# Side-chain changes in a minibinder against ATP synthase subunit delta

The target was ATP synthase subunit delta from Fusobacterium, possibly a single domain of it.

Target sequence: MANNKVGRRYAEAIYLVGESNNNLKEIYEALNLLMEMYLKDKEFKNLIDHPLIALEEKKDFLNKIYSSEKEEVKNIIFYLLEKGRVMDIREIVAEYLKIYYFKNQILDVEATFAQDITEKQKERLIKNLEKRTNKKINLKVNIEKSIIGGGILKIGDKIIDGSIKTQLKTLIKEN

Starting minibinder sequence: MFSKEEEEIIERLVDQMLELAKENGMSLSQAFDIMREEMKKKGYDLYFIYTAKVRVFKKAREEEQ

Folding the sequences together gives this model.
């Protein structure tokens, strides 16, 4: 039994609408812009959250901002406003992307290395991972100079640690 | 709906944002942040500031196609 967060439930519903309308990218961009405005602009956030501003005024405000988008996209934004879920926009966007990656067989991989890698090395890693997993790879590279040998791969929620010295340090960490 | 004059203001802001990002090698988000402060100083309301941002992202998306 899954205890889905509110953000996941809204992301699932929104994703289904996007599949039906064939506008998944347009919806993502509209949601991501809403997230950026809400999280980065205090005046925008205060307007959206203002208890004395009528819902219709908030809708008119957003309608003007999104006036260049199709109605199907704007209706998603209005839906979130009407349900009071703009405050959850960060989670909604994150869950929307997880659904997108899952359905398009895209695998999120974080790789941590002791030293920077070249773009050619990055491309080779991606191709090797694609061959081994039979999925497209969205790779993020981190540098952590304290790592001794090898590297660390995080695939989805799983962690693959290729460092033998890291395993040894874990067993004797009280030293 | 925006008036013709308001539409001209918004489209000018869109073009300036794209040009600022291009000429200075910065992201569109960074260019928006810089221009937001300028738009506030000039007394533009929130409609212009965020309408321009939405259009910039739409314009950039369409150019990838």
């Amino acid at each position: 039994m899954a205890n889905n967060k509110v953000g996941r439930r809204y992301a699932e519903a929104i994703y289904l609408v996007g599949e039906s309308n064939n506008n998944l990218k347009e919806i993502y961009e509209a949601l991501n812009l809403l997230m950026e405005m809400y999280l980065k602009d205090k005046e925008f956030k205060n307007l959206i959250d203002h208890p004395l501003i009528a819902l219709e005024e908030k809708k008119d405000f957003l309608n003007k901002i999104y006036s260049s988008e199709k109605e199907e996209v704007k209706n998603i934004i209005f839906y979130l406003l009407e349900k009071g879920r703009v405050m959850d926009i960060r989670e909604i966007v994150a869950e929307y992307l997880k659904i997108y990656y899952f359905k398009n067989q895209i695998l999120d991989v974080e790789a941590t290395f002791a030293q920077d890698i070249t773009e050619k090395q990055k491309e080779r890693l991606i191709k090797n991972l694609e061959k081994r997993t039979n999925k497209k790879i969205n790779l993020k590279v981190n540098i952590e100079k304290s790592i001794i040998g090898g590297g660390i791969l995080k695939i989805g929620d799983k962690i693959i640690d290729g460092s033998i010295k890291t395993q040894l340090k874990t067993l004797i960490k009280e030293n | 709906m925006f008036s013709k004059e308001e539409e001209e203001i918004i489209e000018r802001l869109v073009d300036q944002m794209l040009e600022l990002a291009k000429e200075n090698g910065m992201s569109l988000s960074q260019a928006f942040d810089i221009m937001r402060e300028e738009m506030k100083k000039k007394g533009y309301d929130l409609y212009f500031i965020y309408t321009a941002k939405v259009r910039v992202f739409k314009k950039a998306r369409e150019e990838e196609q």

All structures and effects on binding described here came from computational prediction, not from laboratory measurement.

## The binder's third helix

Owing to Leu46Met and Tyr50Val, both in the binder's third helix, the complex was predicted to weaken relative to the starting design. The first change replaced a branched hydrophobic side chain with a flexible one, and the second removed an aromatic ring and its hydroxyl. Neither design could be placed reliably on the target, so no particular contact explained the loss. The starting design remained the current lead.

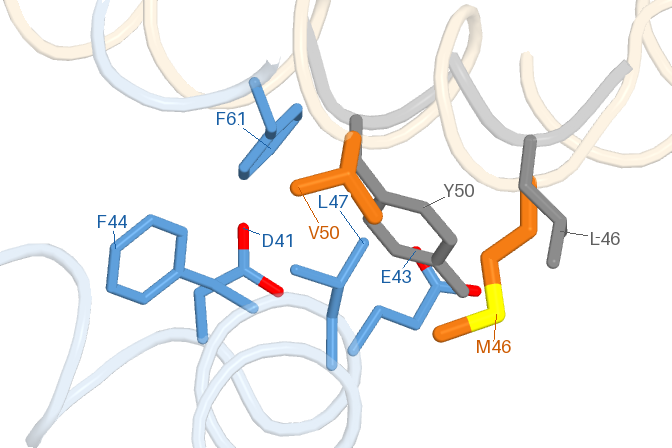
Tyr50Val and Leu46Met with target Asp41, Glu43, Phe44 and Phe61, the old binder laid onto the new pose, with old side chains in gray, new ones in orange and target residues in blue. The close-ups each come from a single predicted structure, whose polar contacts are dashed; the text goes by what most predictions agree on, which may be fewer bonds.

For the mutant carrying Thr51Val, Val54Ile and Glu64Trp, predicted affinity diminished versus the current lead. All three changes made the third helix more hydrophobic. Added nonpolar surface generally helps only when it meets a complementary patch, and no well-defined binding mode emerged here to suggest that it had.

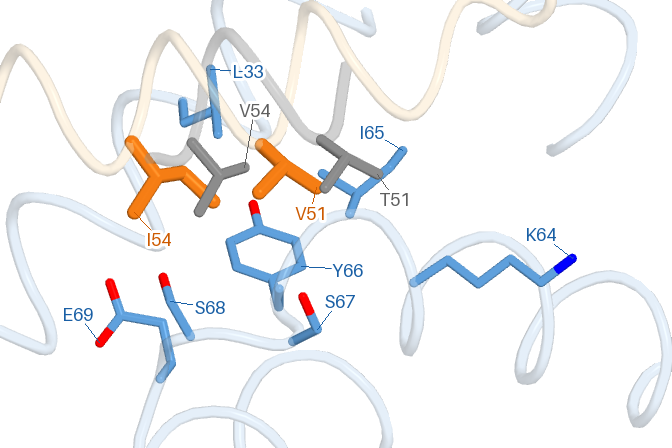
Val54Ile and Thr51Val, shown with target Leu33 and the stretch from Lys64 to Glu69.

Engineered into the current lead, Ser29Asp and Glu38Met in the second helix and Arg55Gln in the third loosened modelled binding. Together they added one acid, removed another and took away a positive charge. The binder's position was uncertain before and after, leaving the cause unresolved.

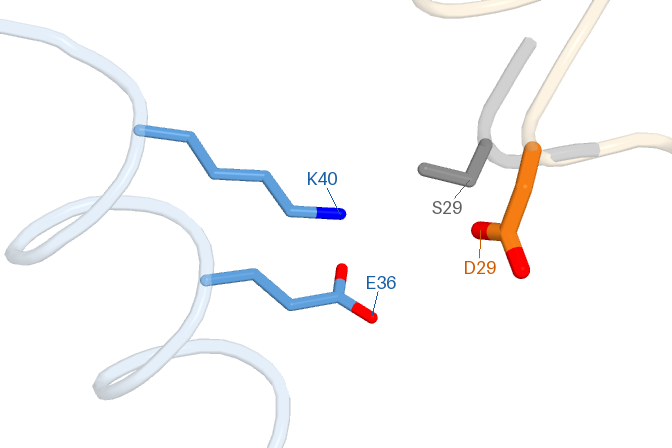
Ser29Asp, shown with target Glu36 and Lys40.

When Leu46Phe, Tyr47Gln and Val54Glu were made in the third helix, predicted binding stayed about where it was. One aromatic ring was gained, another was lost, and a small hydrophobic residue became an acid. Since neither design docked convincingly, the tie said little about what these positions would tolerate in a formed interface. The changes were not kept.

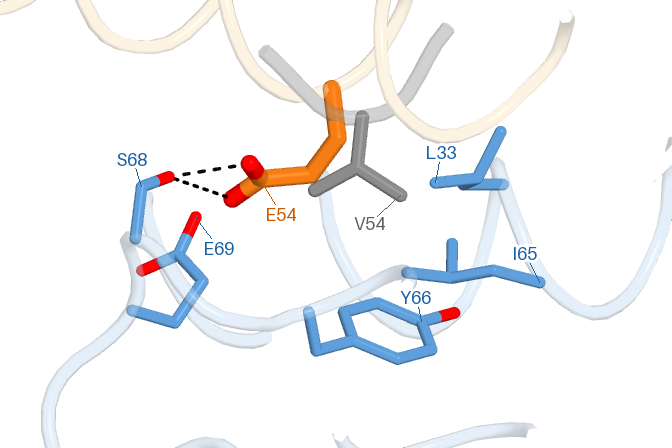
Val54Glu, shown with target Leu33, Ile65, Tyr66, Ser68 and Glu69.

The Tyr47Trp, Tyr50His and Arg61Gln substitutions reduced predicted affinity for the target. Along the third helix, one ring grew, another shrank and a positive charge disappeared. There were no dependable contacts from which to tell which change mattered.

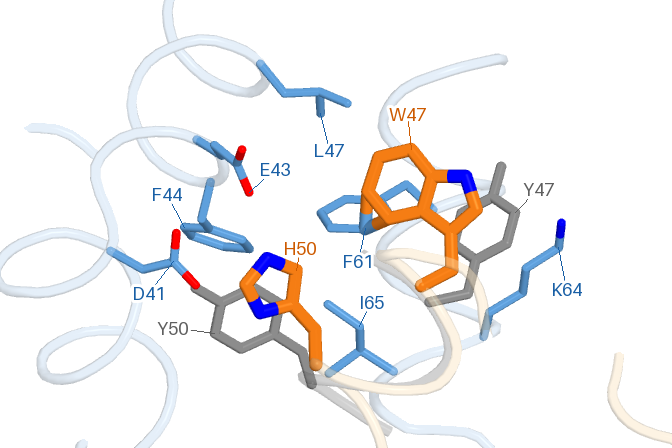
Tyr50His and Tyr47Trp, shown with target Asp41, Phe44, Phe61, Lys64 and Ile65.

## The second and third helices and the N-terminal loop

With Lys40Ser in the binder's second helix and Glu64Gln near the end of its third, the complex was predicted to be about as stable as before. Two opposite charges became neutral polar groups, leaving the net charge unchanged. The binder still lacked a settled position, and the mutant was set aside.

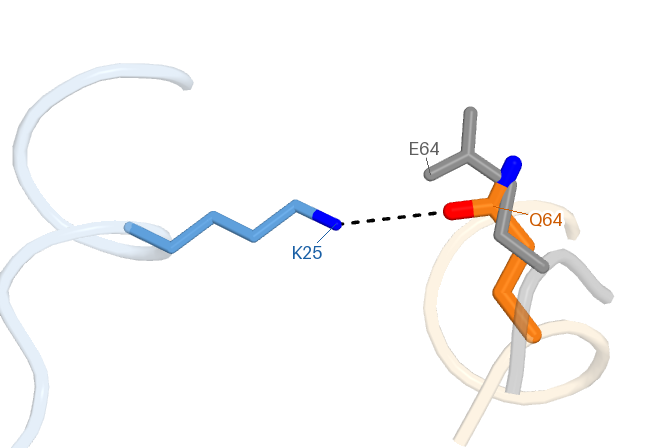
Glu64Gln, shown with target Lys25.

For Arg36Lys in the second helix combined with Tyr50Glu in the third, computed affinity fell below that of the current lead. The first change conserved a positive charge, whereas the second exchanged an aromatic ring for a carboxylate. Every mutant replacing binder Tyr50 had now fared worse, hinting that the tyrosine was useful, although it was never changed alone and no trustworthy contacts supported the idea in these designs.

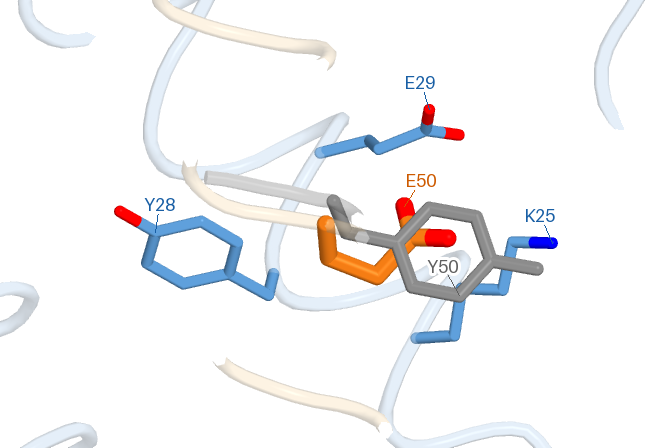
Tyr50Glu with target Lys25, Tyr28 and Glu29, the old binder superimposed on the new pose.

Introduced into the current lead, Phe2Val and Lys40Phe loosened predicted binding. The binder's N-terminal loop lost an aromatic ring, while its second helix gained one at the expense of a positive charge. Either change could have been responsible, as the docking was too uncertain to separate them.

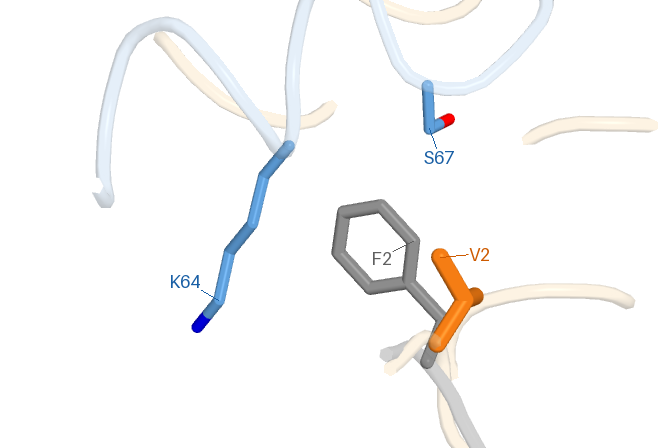
Phe2Val, shown with target Lys64 and Ser67.

When Arg55Gln and Glu64Ile were made in the third helix, modelled binding held roughly level, and the lead was unchanged. Again there was no clear binding mode. Arg55Gln had also appeared in a poorer mutant with Ser29Asp and Glu38Met, which illustrated why the result for a group of changes cannot be assigned to each member.

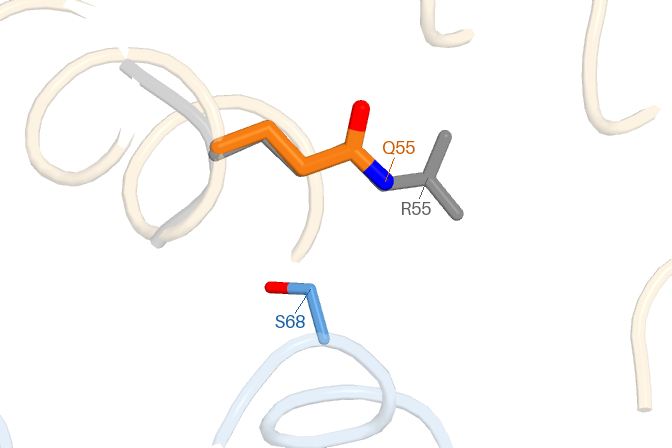
Arg55Gln with target Ser68, the old binder overlaid on the new pose.

The Leu46Pro, Tyr47Val and Arg55Met substitutions, all in the third helix, lowered expected affinity. Proline lacks a backbone amide hydrogen and valine is a relatively poor helix former, so the start of the helix may have been disturbed. That was an inference from general chemistry, with no reliable interface to check it against.

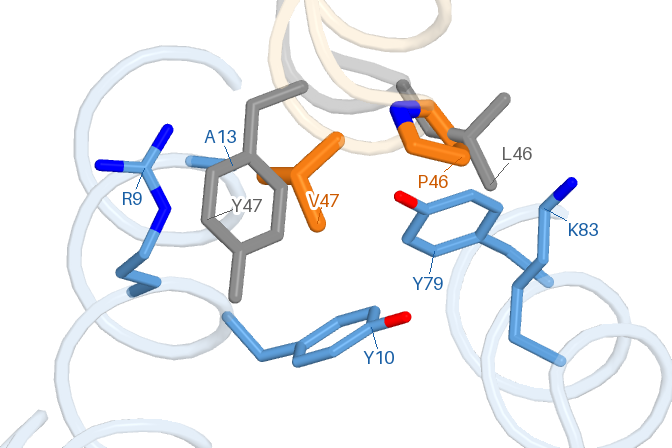
Tyr47Val and Leu46Pro with target Arg9, Tyr10, Ala13, Tyr79 and Lys83, the old binder laid onto the new pose.

## The middle of the third helix and its surroundings

Owing to Ser29Asp and Lys40Tyr in the binder's second helix and Lys53Trp in its third, the modelled complex weakened. Adding an acid and replacing two lysines with aromatic residues made the binder more negative, which would be unfavorable near an acidic surface. Its placement remained ambiguous, however, so no specific repulsion could be identified.

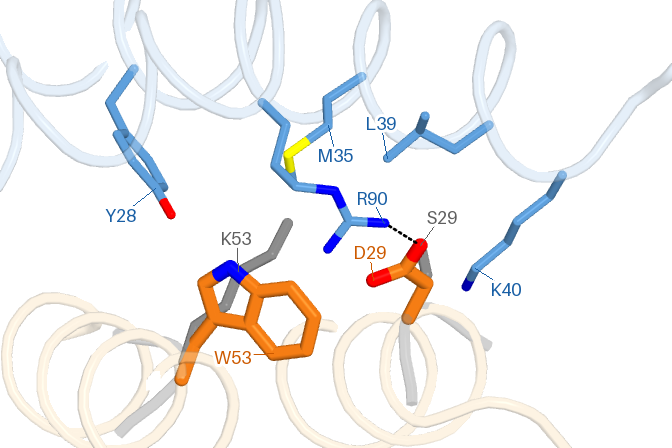
Lys53Trp and Ser29Asp with target Tyr28, Met35, Leu39, Lys40 and Arg90, the old binder superimposed on the new pose.

With Phe2Trp in the N-terminal loop and Arg61Val in the third helix, predicted affinity diminished versus the current lead. An aromatic side chain grew, and a long basic one became short and hydrophobic. Both positions had been altered in earlier unsuccessful mutants, but never singly, and the structures offered no firm explanation.

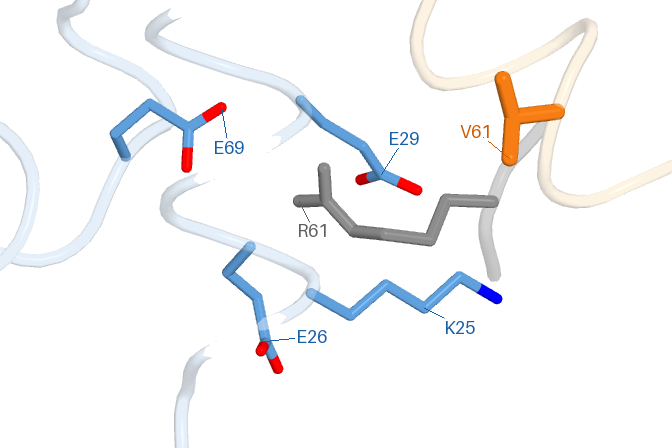
Arg61Val, shown with target Lys25, Glu26, Glu29 and Glu69.

Built into the third helix of the current lead, Val54Leu and Lys58Arg loosened computed binding. Both changes were conservative, preserving hydrophobicity at one site and positive charge at the other while altering size and shape. Without a defined interface for either design, the reason for the decline stayed open.

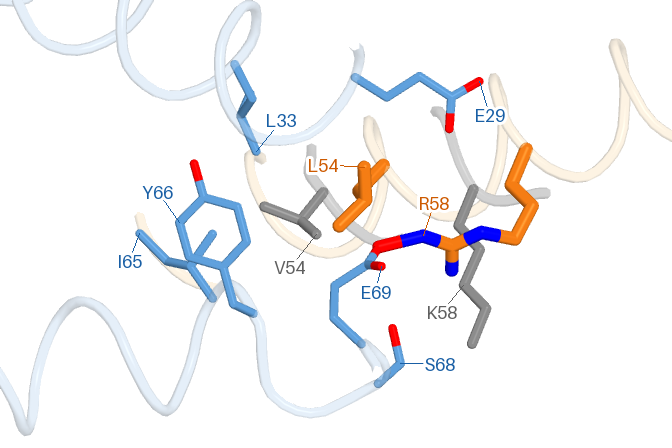
Val54Leu and Lys58Arg, shown with target Glu29, Leu33, Ile65, Tyr66, Ser68 and Glu69.

When Arg36Lys was made in the second helix and Lys53Arg in the third, predicted binding went up, and this mutant became the current lead. Where its parent had no settled position, it adopted a well-defined one. Binder Lys36 lay against target Asp41 and formed salt bridges with target Asp41 and Glu43. Binder Arg53 rested on target Leu33 and paired with target Glu36.

Neither change altered charge, so the gain probably came from geometry. Lysine ends in a compact ammonium group, while arginine reaches farther and offers a flat guanidinium group well suited to a carboxylate. Neither change could be credited alone, and Arg36Lys had not been enough when paired with Tyr50Glu.

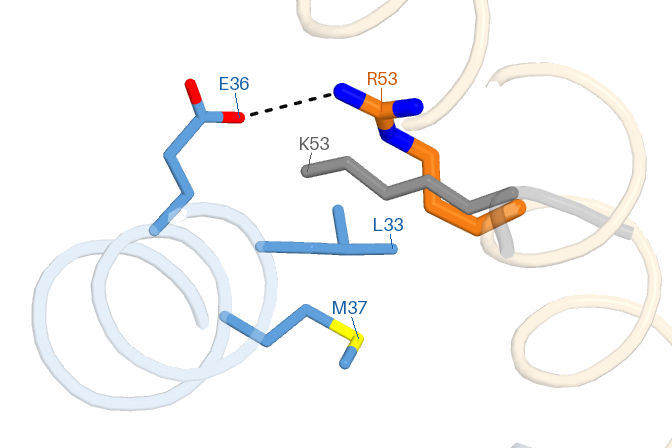
Lys53Arg, shown with target Leu33, Glu36 and Met37.

The Ser3Thr and Arg55Phe substitutions sharply reduced predicted affinity relative to the new lead. Binder Ser3, in the N-terminal loop, had made no consistent contact, whereas Arg55 in the third helix had formed a hydrogen bond to target Ser67. A phenylalanine side chain cannot make that bond, and the mutant no longer docked reliably. Still, the paired changes did not establish that the bond was essential, since Ser3Thr or the combination could have been responsible.

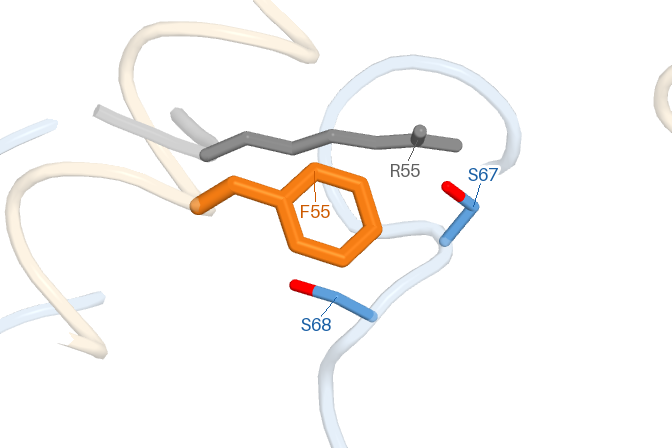
Arg55Phe, shown with target Ser67 and Ser68.

## The target's hydrophobic patch and its rim

Owing to Ser29Leu in the second helix and Val54Ser in the third, the complex was predicted to weaken. In the current lead, binder Ser29 had no lasting contact with the target, but Val54 nestled against target Leu33, Ile65 and Tyr66. The mutant lost its defined binding mode. A small polar serine would cover that hydrophobic patch poorly, making it a plausible cause, though the new leucine might also have contributed.

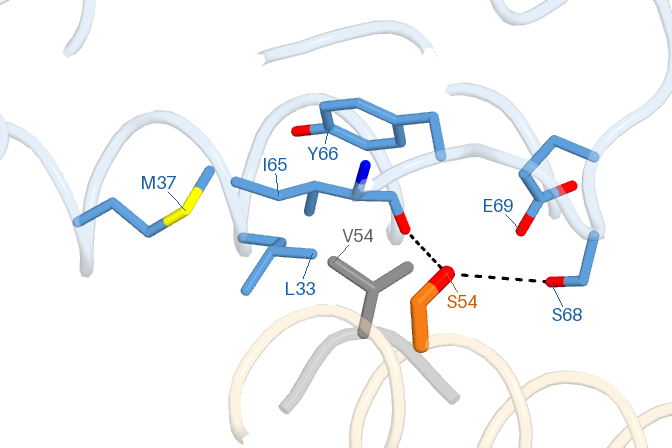
Val54Ser, shown with target Leu33, Met37, Ile65 and Tyr66.

For Tyr47Thr, Arg55Phe and Phe57Asp, all in the third helix, predicted affinity improved greatly over the current lead, and all three were carried forward. Binder Tyr47 had leaned on target Phe61 and Lys64, while the smaller threonine kept only the contact with Lys64. Binder Phe55 lay against target Ser68, replacing the arginine's hydrogen bond to Ser67. Binder Phe57 had touched target Glu29, whereas Asp57 met target Leu33. Elsewhere, the unchanged binder Lys58 gained a salt bridge with target Glu69.

Removing two bulky rings may have let the helix settle differently and make that ion pair. Aspartate against leucine offered no obvious chemical advantage in itself, and no single change was isolated. Arg55Phe had now featured in both a large predicted loss and a large predicted gain, so the accompanying changes evidently mattered.

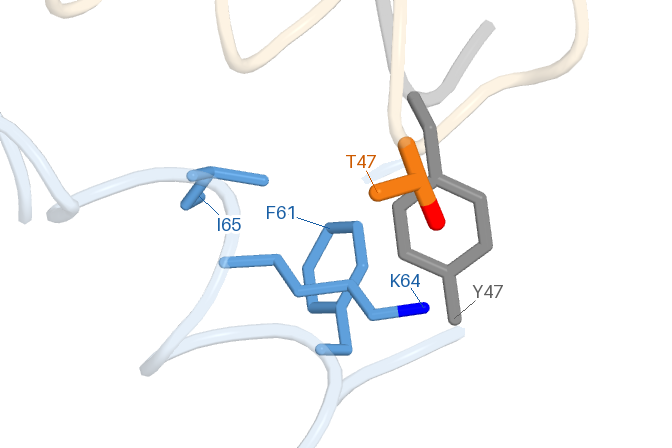
Tyr47Thr, shown with target Phe61, Lys64 and Ile65.

Engineered into the current lead, Ser29Ala in the second helix and Phe48Met in the third tightened predicted binding, and both were kept. Binder Ser29 had by now been grazing target Glu36 and Lys40, and alanine brushed only Glu36. Neither residue at binder position 48 consistently touched the target. Binder Arg53 also lost its packing against target Leu33, so the contacts did not account for the gain. Alanine's preference for helices or better packing within the binder might have helped.

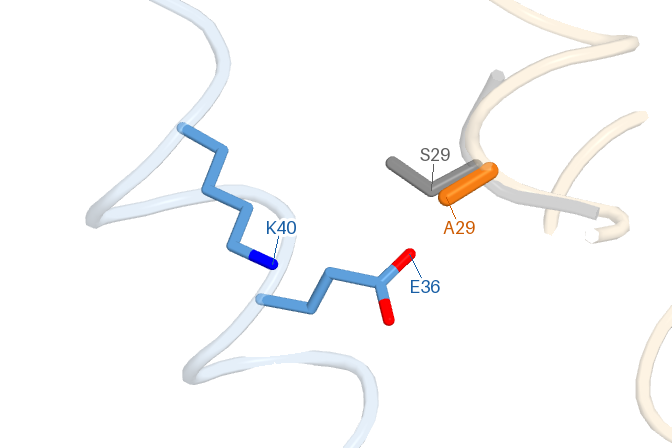
Ser29Ala, shown with target Glu36 and Lys40.

## The interface as a whole

That mutant was the best design overall, with a confidently modelled interface and far better predicted binding than the starting design. It carried Ser29Ala, Arg36Lys, Tyr47Thr, Phe48Met, Lys53Arg, Arg55Phe and Phe57Asp.

Final minibinder sequence: MFSKEEEEIIERLVDQMLELAKENGMSLAQAFDIMKEEMKKKGYDLTMIYTARVFVDKKAREEEQ

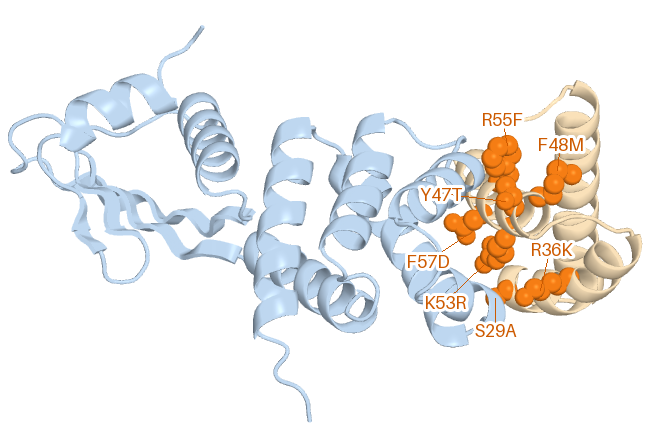
The whole final complex, with the target in pale blue, the binder in pale orange and the side chains that differ from the start as orange spheres.

The predictions favored a hydrophobic center built on two residues the binder had from the outset. Binder Tyr50 packed against target Asp41, Phe44, Phe61 and Ile65, and formed hydrogen bonds to Asp41 and the backbone of Phe44, a role suited to an aromatic ring with a polar tip. Binder Val54 supplied a compact nonpolar side chain for target Leu33, Ile65 and Tyr66.

Around that center, the predictions favored basic side chains facing the target's acids. Binder Lys36 paired with target Asp41 and Glu43, binder Lys40 with target Glu43, and binder Arg53 with target Glu36. Farther along, binder Lys58 paired with target Glu69 and bonded to the backbone of target Ser68, while binder Arg61 reached target Glu29 and Glu69. At the rim, binder Phe2 and Thr47 rested on target Lys64, and binder Leu46 on target Glu43. The preferred combination also had smaller polar residues at binder positions 47 and 57, together with phenylalanine at 55.

The predictions argued against replacing binder Tyr50, putting serine or a larger hydrophobic residue at position 54, or removing the positive charges at 53 and 61, although each warning came from mutants with several changes. Binder Asp33 remained close to target Asp41, a possible repulsion that was never tested. Overall, the models favored a tyrosine and a valine on the target's hydrophobic patch, surrounded by lysines and arginines of suitable reach for its acidic border.